The target is thioredoxin from the Terrabacteria group.

Target sequence: MDLKNIENSNINLILEKNKVIILEFYTAWCPTCKMVAMALEEFEENHPEVFVLQVNADEFKDIANIYKVRTAPTILFIYHSNIYESHQGFIDVEELEEIINRIPKE

Starting binder sequence: NNEEENRRKLKEYKKIIPILREEIERIKSPRMRRFFNLFIEREILPIEDAEEMRAHLILLVEQMIKQMKKEKSSKKIIKELEDALSILQQ

The predicted pose of the binder on its target:
Amino acid sequence: MDLKNIENSNINLILEKNKVIILEFYTAWCPTCKMVAMALEEFEENHPEVFVLQVNADEFKDIANIYKVRTAPTILFIYHSNIYESHQGFIDVEELEEIINRIPKE
Amino acid sequence: NNEEENRRKLKEYKKIIPILREEIERIKSPRMRRFFNLFIEREILPIEDAEEMRAHLILLVEQMIKQMKKEKSSKKIIKELEDALSILQQ
Repeated sequence: MDLKNIENSNINLILEKNKVIILEFYTAWCPTCKMVAMALEEFEENHPEVFVLQVNADEFKDIANIYKVRTAPTILFIYHSNIYESHQGFIDVEELEEIINRIPKE
Repeated sequence: NNEEENRRKLKEYKKIIPILREEIERIKSPRMRRFFNLFIEREILPIEDAEEMRAHLILLVEQMIKQMKKEKSSKKIIKELEDALSILQQ
């Protein structure tokens, strides 16, 4: 889901409602971001317990600054509203699954 | 002129795509073969700007090489992809 399509761009509500979030920051001209978006699409099909949120870093510069995002793509794995792990650059579905499987099961 | 140069470059870059499809078939992971073929179809083929297509092709080849190294594919197969990458980066 893209933050631009969420009412009032309310990222805080999403952080409150979802235990496990993949937060991906992208930019408009970014081949790697397009490839990551495809990996996230495939990941979502098999992982309904994880909320995937995509944020255009140029449209939401304040949010990108809060998360200290300097490059695109940046993928943040969030557990209970805190950053569990950060990844920069391309990540495939197997790597996404590996990181998610390391998050504590509660 | 720029439009003519763009069309010329696009035509040349598109010649690489059939070669990459053959190389994708040498990837052992069916999941990754499907993923790379989808990237070609959904993200590369619709591109009308030559430099944008070049950038996406470079990314694709880089990730194919990474995947083949992970799978411990033969040095010959990897070399063929590295040669393609060198051409794209010229």

All structures and binding outcomes here are predictions from a modelled, scored interface, not measurements.

## Variant 1

The binder swap E43→N ranks far lower than the starting design, which is the first baseline. E43, in helix 2, rests against target K34, whereas asparagine finds no lasting partner and the binder sits differently. An acid may suit the nearby lysine, but that contact hardly explains so large an effect.

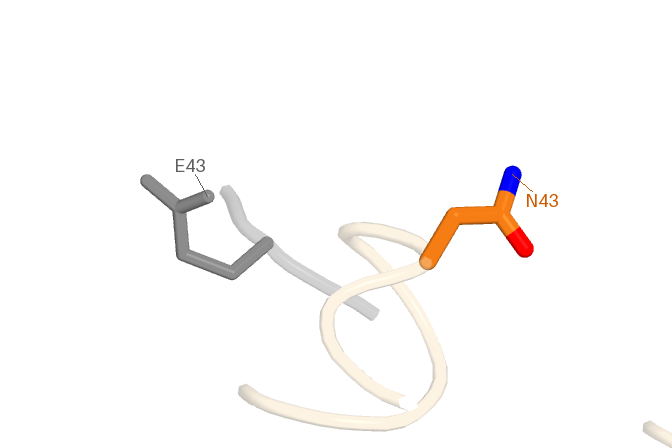
E43→N with the old binder laid onto the new pose, old side chain gray and new orange; target residues, otherwise blue, are too distant to be drawn. The close-ups each come from a single predicted structure, whose polar contacts are dashed; a bond that most other predictions lack is treated as absent in the text.

## Variant 2

R31→K/R34→Y/F36→W/L59→K is far inferior by the score. In the baseline, binder R31 forms salt bridges with target E42 and E97, binder R34 also pairs with E42, and binder F36 has no stable contact. The variant cannot be placed reliably, so its contacts are unknown. One possible cost is putting a charge at binder position 59, where leucine lay against target P31, T32 and M35.

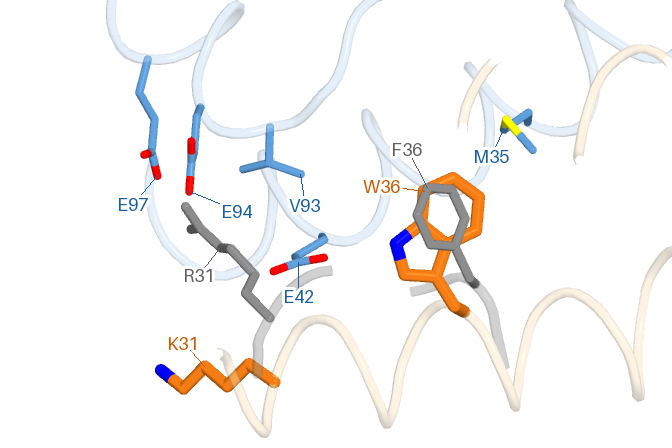
R31→K and F36→W laid onto the baseline pose, with target M35, E42, V93 and E97.

## Variant 3

The predicted effect of R31→K/H56→K/L60→V/K70→L is strongly negative, and no dependable pose emerges. Besides replacing R31, the swaps alter three residues of helix 3: H56 against target P31 and K34, L60 grazing target M35, and K70 paired with target D92 and E94. Leucine cannot form those salt bridges, although no swap can be blamed individually.

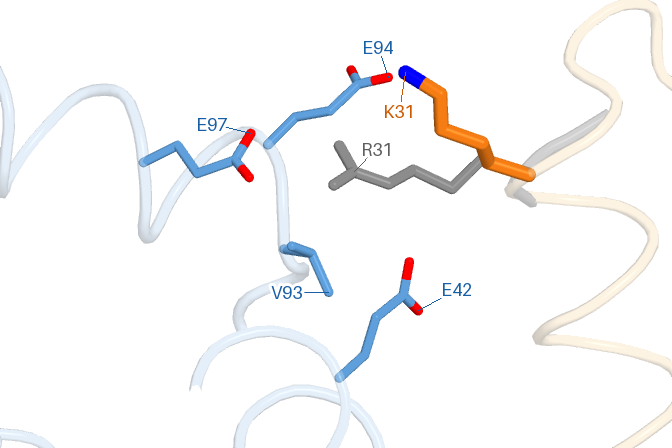
R31→K laid onto the baseline pose, with target E42, V93, E94 and E97.

## Variant 4

S29→A/F35→Q/F39→Y/E43→Y ranks far lower. Binder F35, in helix 2, covers target M35, M38, A39 and F90; glutamine keeps only M38 and adds a hydrogen bond to target E42. Both tyrosines retain their predecessors' partners, but loop position 29 loses a faint contact with target E94, and binder E52 loses its salt bridge to target K34. Reduced hydrophobic coverage is a plausible cause.

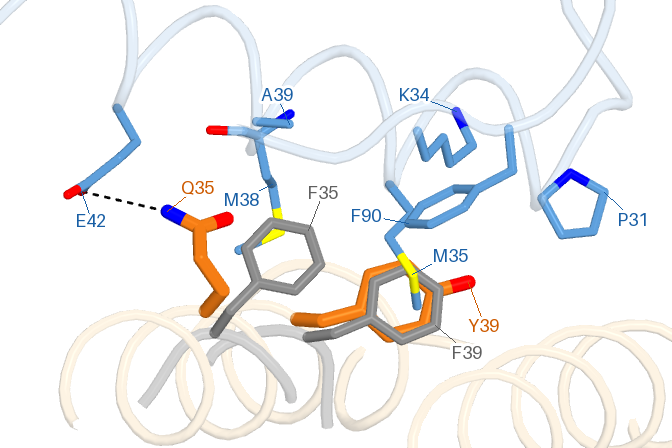
F35→Q and F39→Y with target K34, M35, M38, A39, E42 and F90.

## Variant 5

With F39→M/R42→K/E52→Y/Q63→D, the design is far inferior by the score, and its placement is uncertain. The swaps remove the ring of binder F39 from target K34, M35 and M38, and replace the salt-bridge partners of target E41 and K34. They also put an acid where binder Q63 met target M35 and F90, a nonpolar surface probably ill suited to charge.

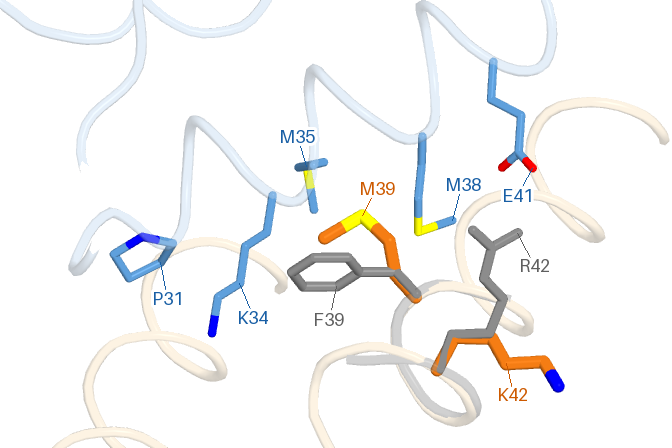
F39→M and R42→K laid onto the baseline pose, with target K34, M35, M38 and E41.

## Variant 6

F35→V/L38→F/H56→K/Q63→M has a large negative predicted effect and yields no trustworthy pose. The original residues together cover much of the target's hydrophobic surface, including P31, M35, M38 and F90. Shrinking binder position 35 while enlarging position 38 may spoil that fit, though the helix 3 swaps could also contribute.

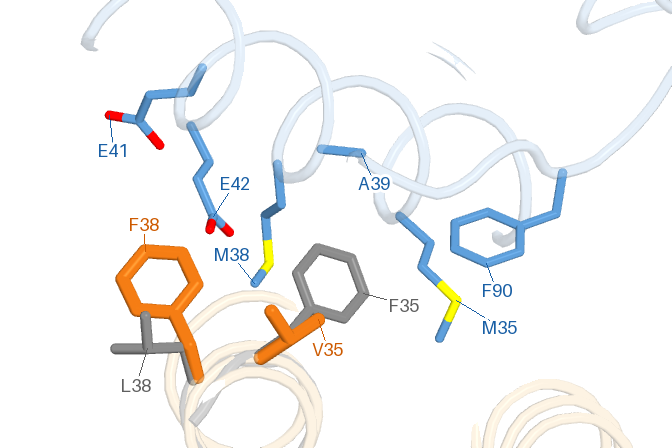
F35→V and L38→F laid onto the baseline pose, with target M35, M38, A39 and F90.

## Variant 7

E52→R ranks about level with the baseline and is not kept. Binder E52, in helix 3, lies against target W29 and pairs with target K34; arginine preserves only the tryptophan contact. Tolerance of a charge reversal suggests that this salt bridge contributes little.

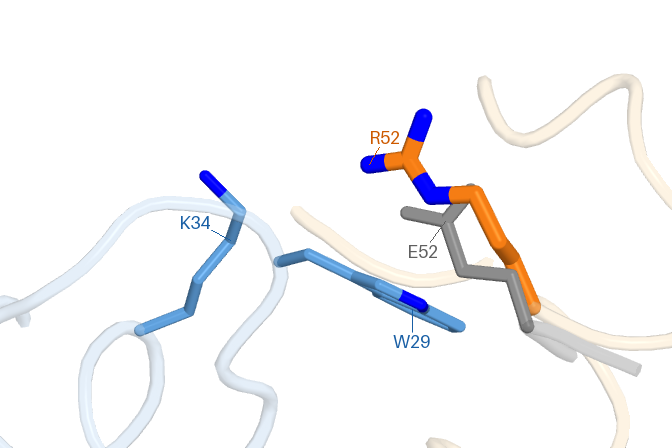
E52→R with target W29 and K34.

## Variant 8

L38→F alone ranks far lower. The leucine, in helix 2, contacts target M38, while the phenylalanine variant has no reliably modelled position. Hydrophobicity alone seems insufficient here, perhaps because a larger, rigid ring does not fit beside the methionine.

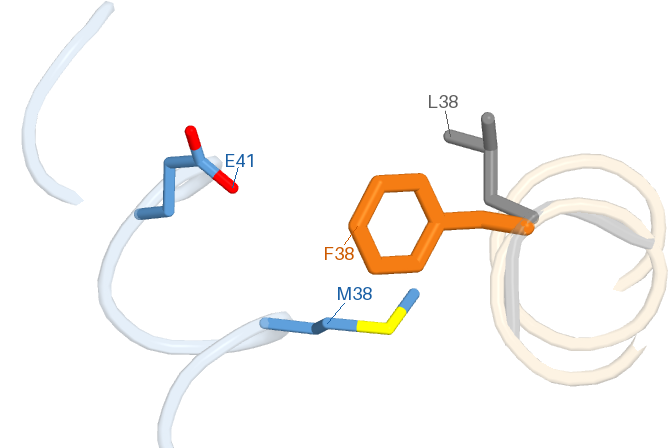
L38→F laid onto the baseline pose, with target M38 and E41.

## Variant 9

L59→V is superior by the score and becomes the baseline. Leucine at this helix 3 position touches target P31, T32 and M35, and valine retains P31 and M35. The shorter side chain may fit this largely nonpolar patch more comfortably, but no new contact accounts for the gain.

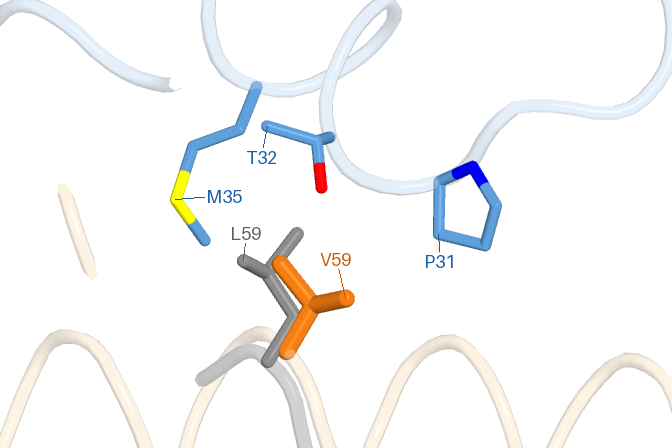
L59→V with target P31, T32 and M35.

## Variant 10

On the V59 baseline, the predicted effect of H56→Y is strongly negative. Histidine, in helix 3, sits against target P31 and K34; tyrosine makes no persistent contact, and the binder adopts another pose. The contacts do not reveal why the larger ring is unfavorable in this background.

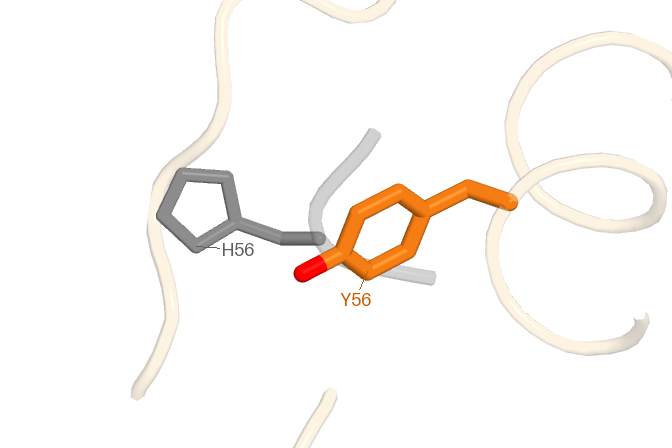
H56→Y with the old binder laid onto the new pose and no target residue near enough to draw.

## Variant 11

R31→Q/F39→M/H56→S/L60→K is far inferior by the score, and the pose changes. Binder Q31 lacks the arginine's salt bridges and only brushes target M38, while binder S56 disengages. Binder position 39 leaves target M35 and M38, touching only P31 and K34, and position 60 moves from target M35 to W29. Losing both charge pairing and methionine contacts probably undermines the original arrangement.

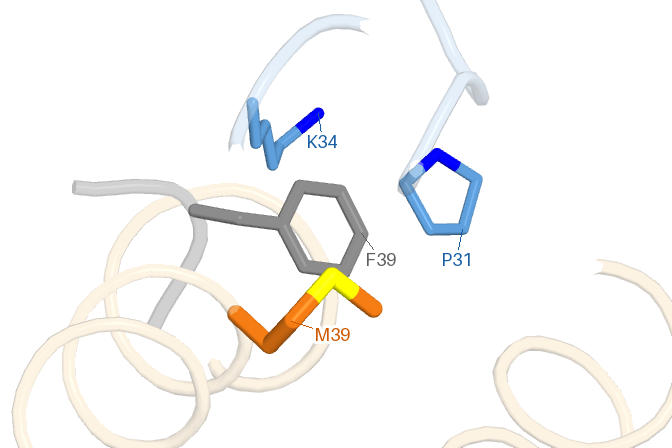
F39→M with the old binder laid onto the new pose, beside target P31 and K34.

## Variant 12

R31→A/M32→L/L38→I/E43→L ranks far lower. Alanine gives up the arginine's contacts with target E42, V93 and E97. Target D92, formerly against binder M32, scarcely meets the leucine and loses its salt bridge to binder K70. Binder I38 and L43 keep target M38 and K34, respectively, so weaker engagement of the target's acids is the likelier cost.

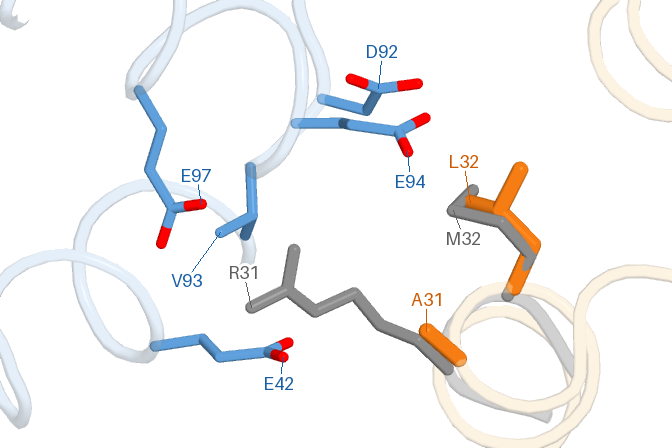
R31→A and M32→L with target E42, D92, V93 and E97.

## Variant 13

The predicted effect of Q63→A is about neutral, and the baseline stands. Alanine, in helix 3, touches target M35 and F90 as glutamine does, and binder K66 gains a hydrogen bond to the backbone of target F90. The glutamine amide appears dispensable beside these nonpolar residues.

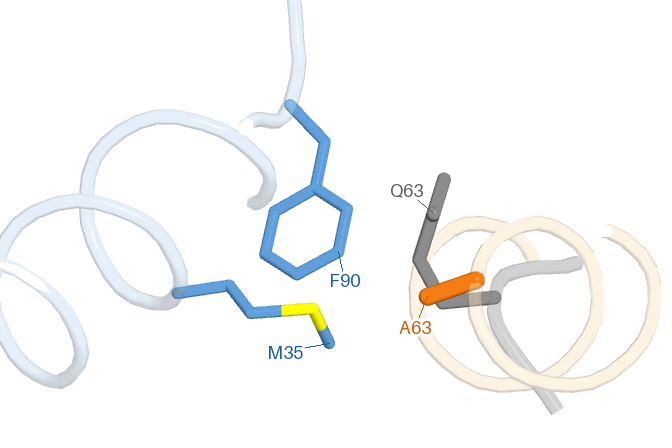
Q63→A with target M35 and F90.

## Variant 14

F39→R is far inferior by the score. Arginine still reaches target M35 and M38 and adds a hydrogen bond to the backbone of target P31, but loses the phenylalanine's contact with target K34. Binder E43 and A55 also separate from target K34 and W29, respectively. A flexible, charged side chain seems a poor substitute for a flat hydrophobic ring here.

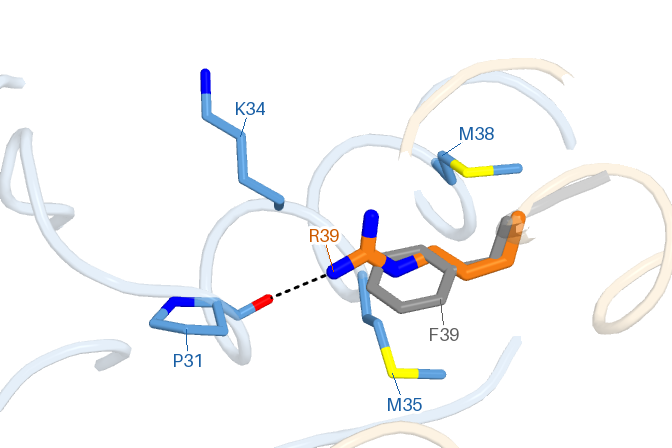
F39→R with target P31, K34, M35 and M38.

## Variant 15

R31→A/L38→F/E43→R/E52→K ranks far lower. Binder position 43 trades target K34 for M38 and a salt bridge with E41, while binder K52 keeps target W29 without pairing with K34. Binder A31 loses the arginine's salt bridges, and F38 only skims target M38. The new charge pair apparently cannot offset these changes, of which L38→F is already unfavorable alone.

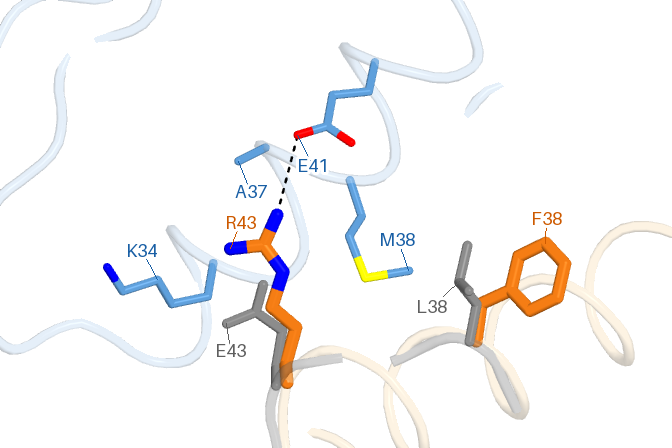
E43→R and L38→F with target K34, A37, M38 and E41.

## Variant 16

K9→L/H56→Y/Q63→A/K66→R ranks higher, and all four swaps join V59 in the baseline. Binder K66, in helix 3, has no stable partner, whereas arginine lies against target F90 and forms salt bridges with target D92 and E95. Binder K70 switches from target E94 to E95, and binder E43 releases target K34. Binder Y56 and A63 retain their predecessors' contacts, and position 9, in helix 1, stays off the interface.

Arginine's planar, charged tip suits an aromatic ring bordered by acids and may explain the gain, but no variant isolates it. H56→Y, strongly unfavorable alone, is accommodated here, so its effect appears to depend on the accompanying swaps.

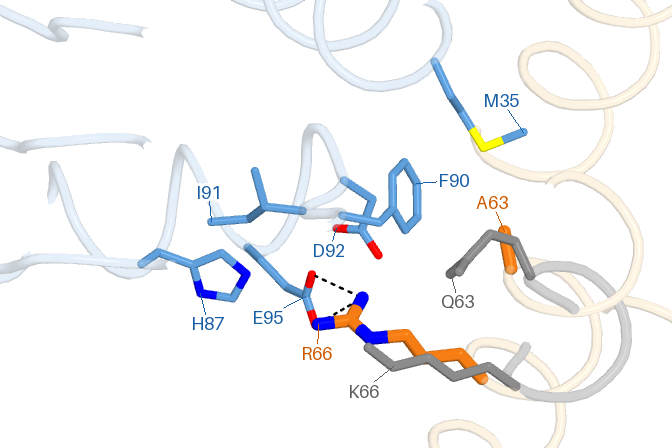
K66→R and Q63→A with target M35, F90, D92 and E95.

## Variant 17

Against the new baseline, F39→M/E52→Y/A55→L/K70→I has a large negative predicted effect. Binder M39 loses target K34, and binder I70 forfeits the salt bridges to target D92 and E95. Binder Y52 stays on target W29, but position 55 leaves it and merely grazes target P31. Binder F36 gains target M35, yet binder L38 and L60 lose their methionine contacts, suggesting damage to both packing and charge pairing.

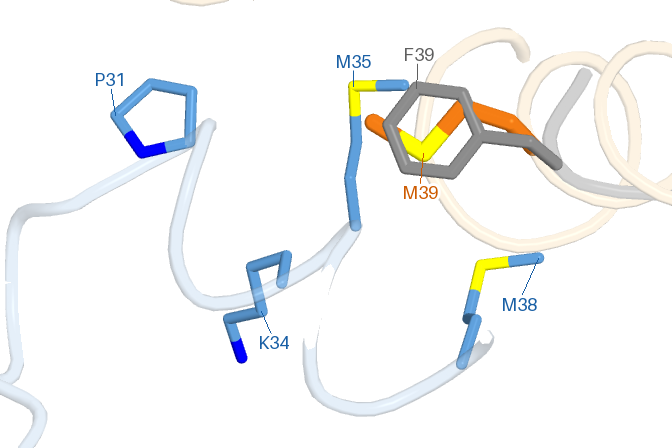
F39→M with target P31, K34, M35 and M38.

## Variant 18

R31→L/F39→H/L60→A/K70→F is far inferior by the score, with no credible pose. Nonpolar residues replace binder R31 and K70, which pair with target E42 and E97 and with target D92 and E95, respectively. The other swaps put smaller, less hydrophobic side chains where the binder met target M35. Either kind of change could be responsible.

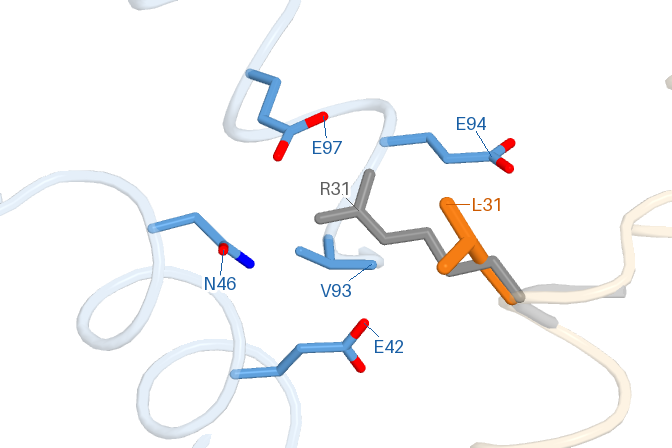
R31→L laid onto the baseline pose, with target E42, N46, V93 and E97.

## Variant 19

F35→Y/R42→I/E52→Q/L60→I ranks lower. Binder Y35 keeps the phenylalanine's contacts and adds a hydrogen bond to the backbone of target M35, and binder Q52 stays on target W29. However, binder I42 loses target M38 and the salt bridge to E41, binder I60 hardly reaches target M35, and binder V59 loses the contact it has with target T32 in this baseline. These losses may outweigh new contacts from binder F36 and E43 to target M35 and K34.

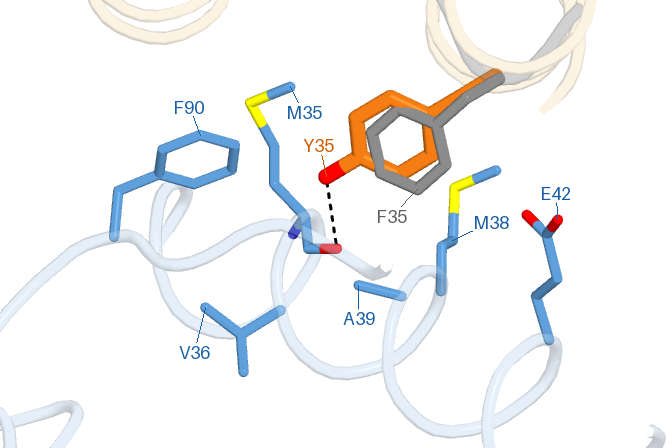
F35→Y with target M35, M38, A39 and F90.

## Final design

The best design is variant 16, which carries K9→L/H56→Y/L59→V/Q63→A/K66→R and ranks far higher than the start, with a confidently predicted interface.

Final binder sequence: NNEEENRRLLKEYKKIIPILREEIERIKSPRMRRFFNLFIEREILPIEDAEEMRAYLIVLVEAMIRQMKKEKSSKKIIKELEDALSILQQ

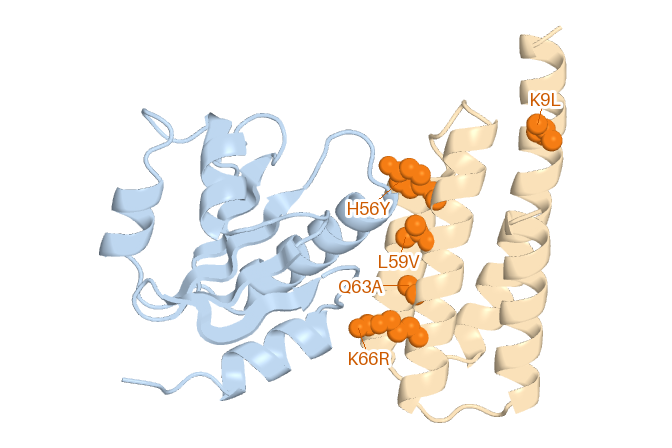
The final complex, with the target pale blue, the binder pale orange and side chains that differ from the start as orange spheres.

## What the predictions favor

The predictions favor a hydrophobic center over target P31, M35, M38 and F90. Binder helix 2 supplies aromatic rings at 35 and 39 and leucine at 38. On helix 3, valine is preferred to leucine at 59, L60 meets target M35, and alanine suffices at 63. Binder position 52 can lie against target W29 with either charge.

Around this center, the favored design sets basic side chains against the target's acids: binder R31 with target E42 and E97, binder R42 with target E41, and binder R66 and K70 with target D92 and E95. These positions change only in combination with others, so their individual weights are uncertain.

The clearest swaps to avoid for predicted binding are F39→R, L38→F and E43→N, along with H56→Y unaccompanied. Combined swaps also argue against putting polar or charged side chains in the hydrophobic center, or nonpolar ones in place of the basic residues at its rim.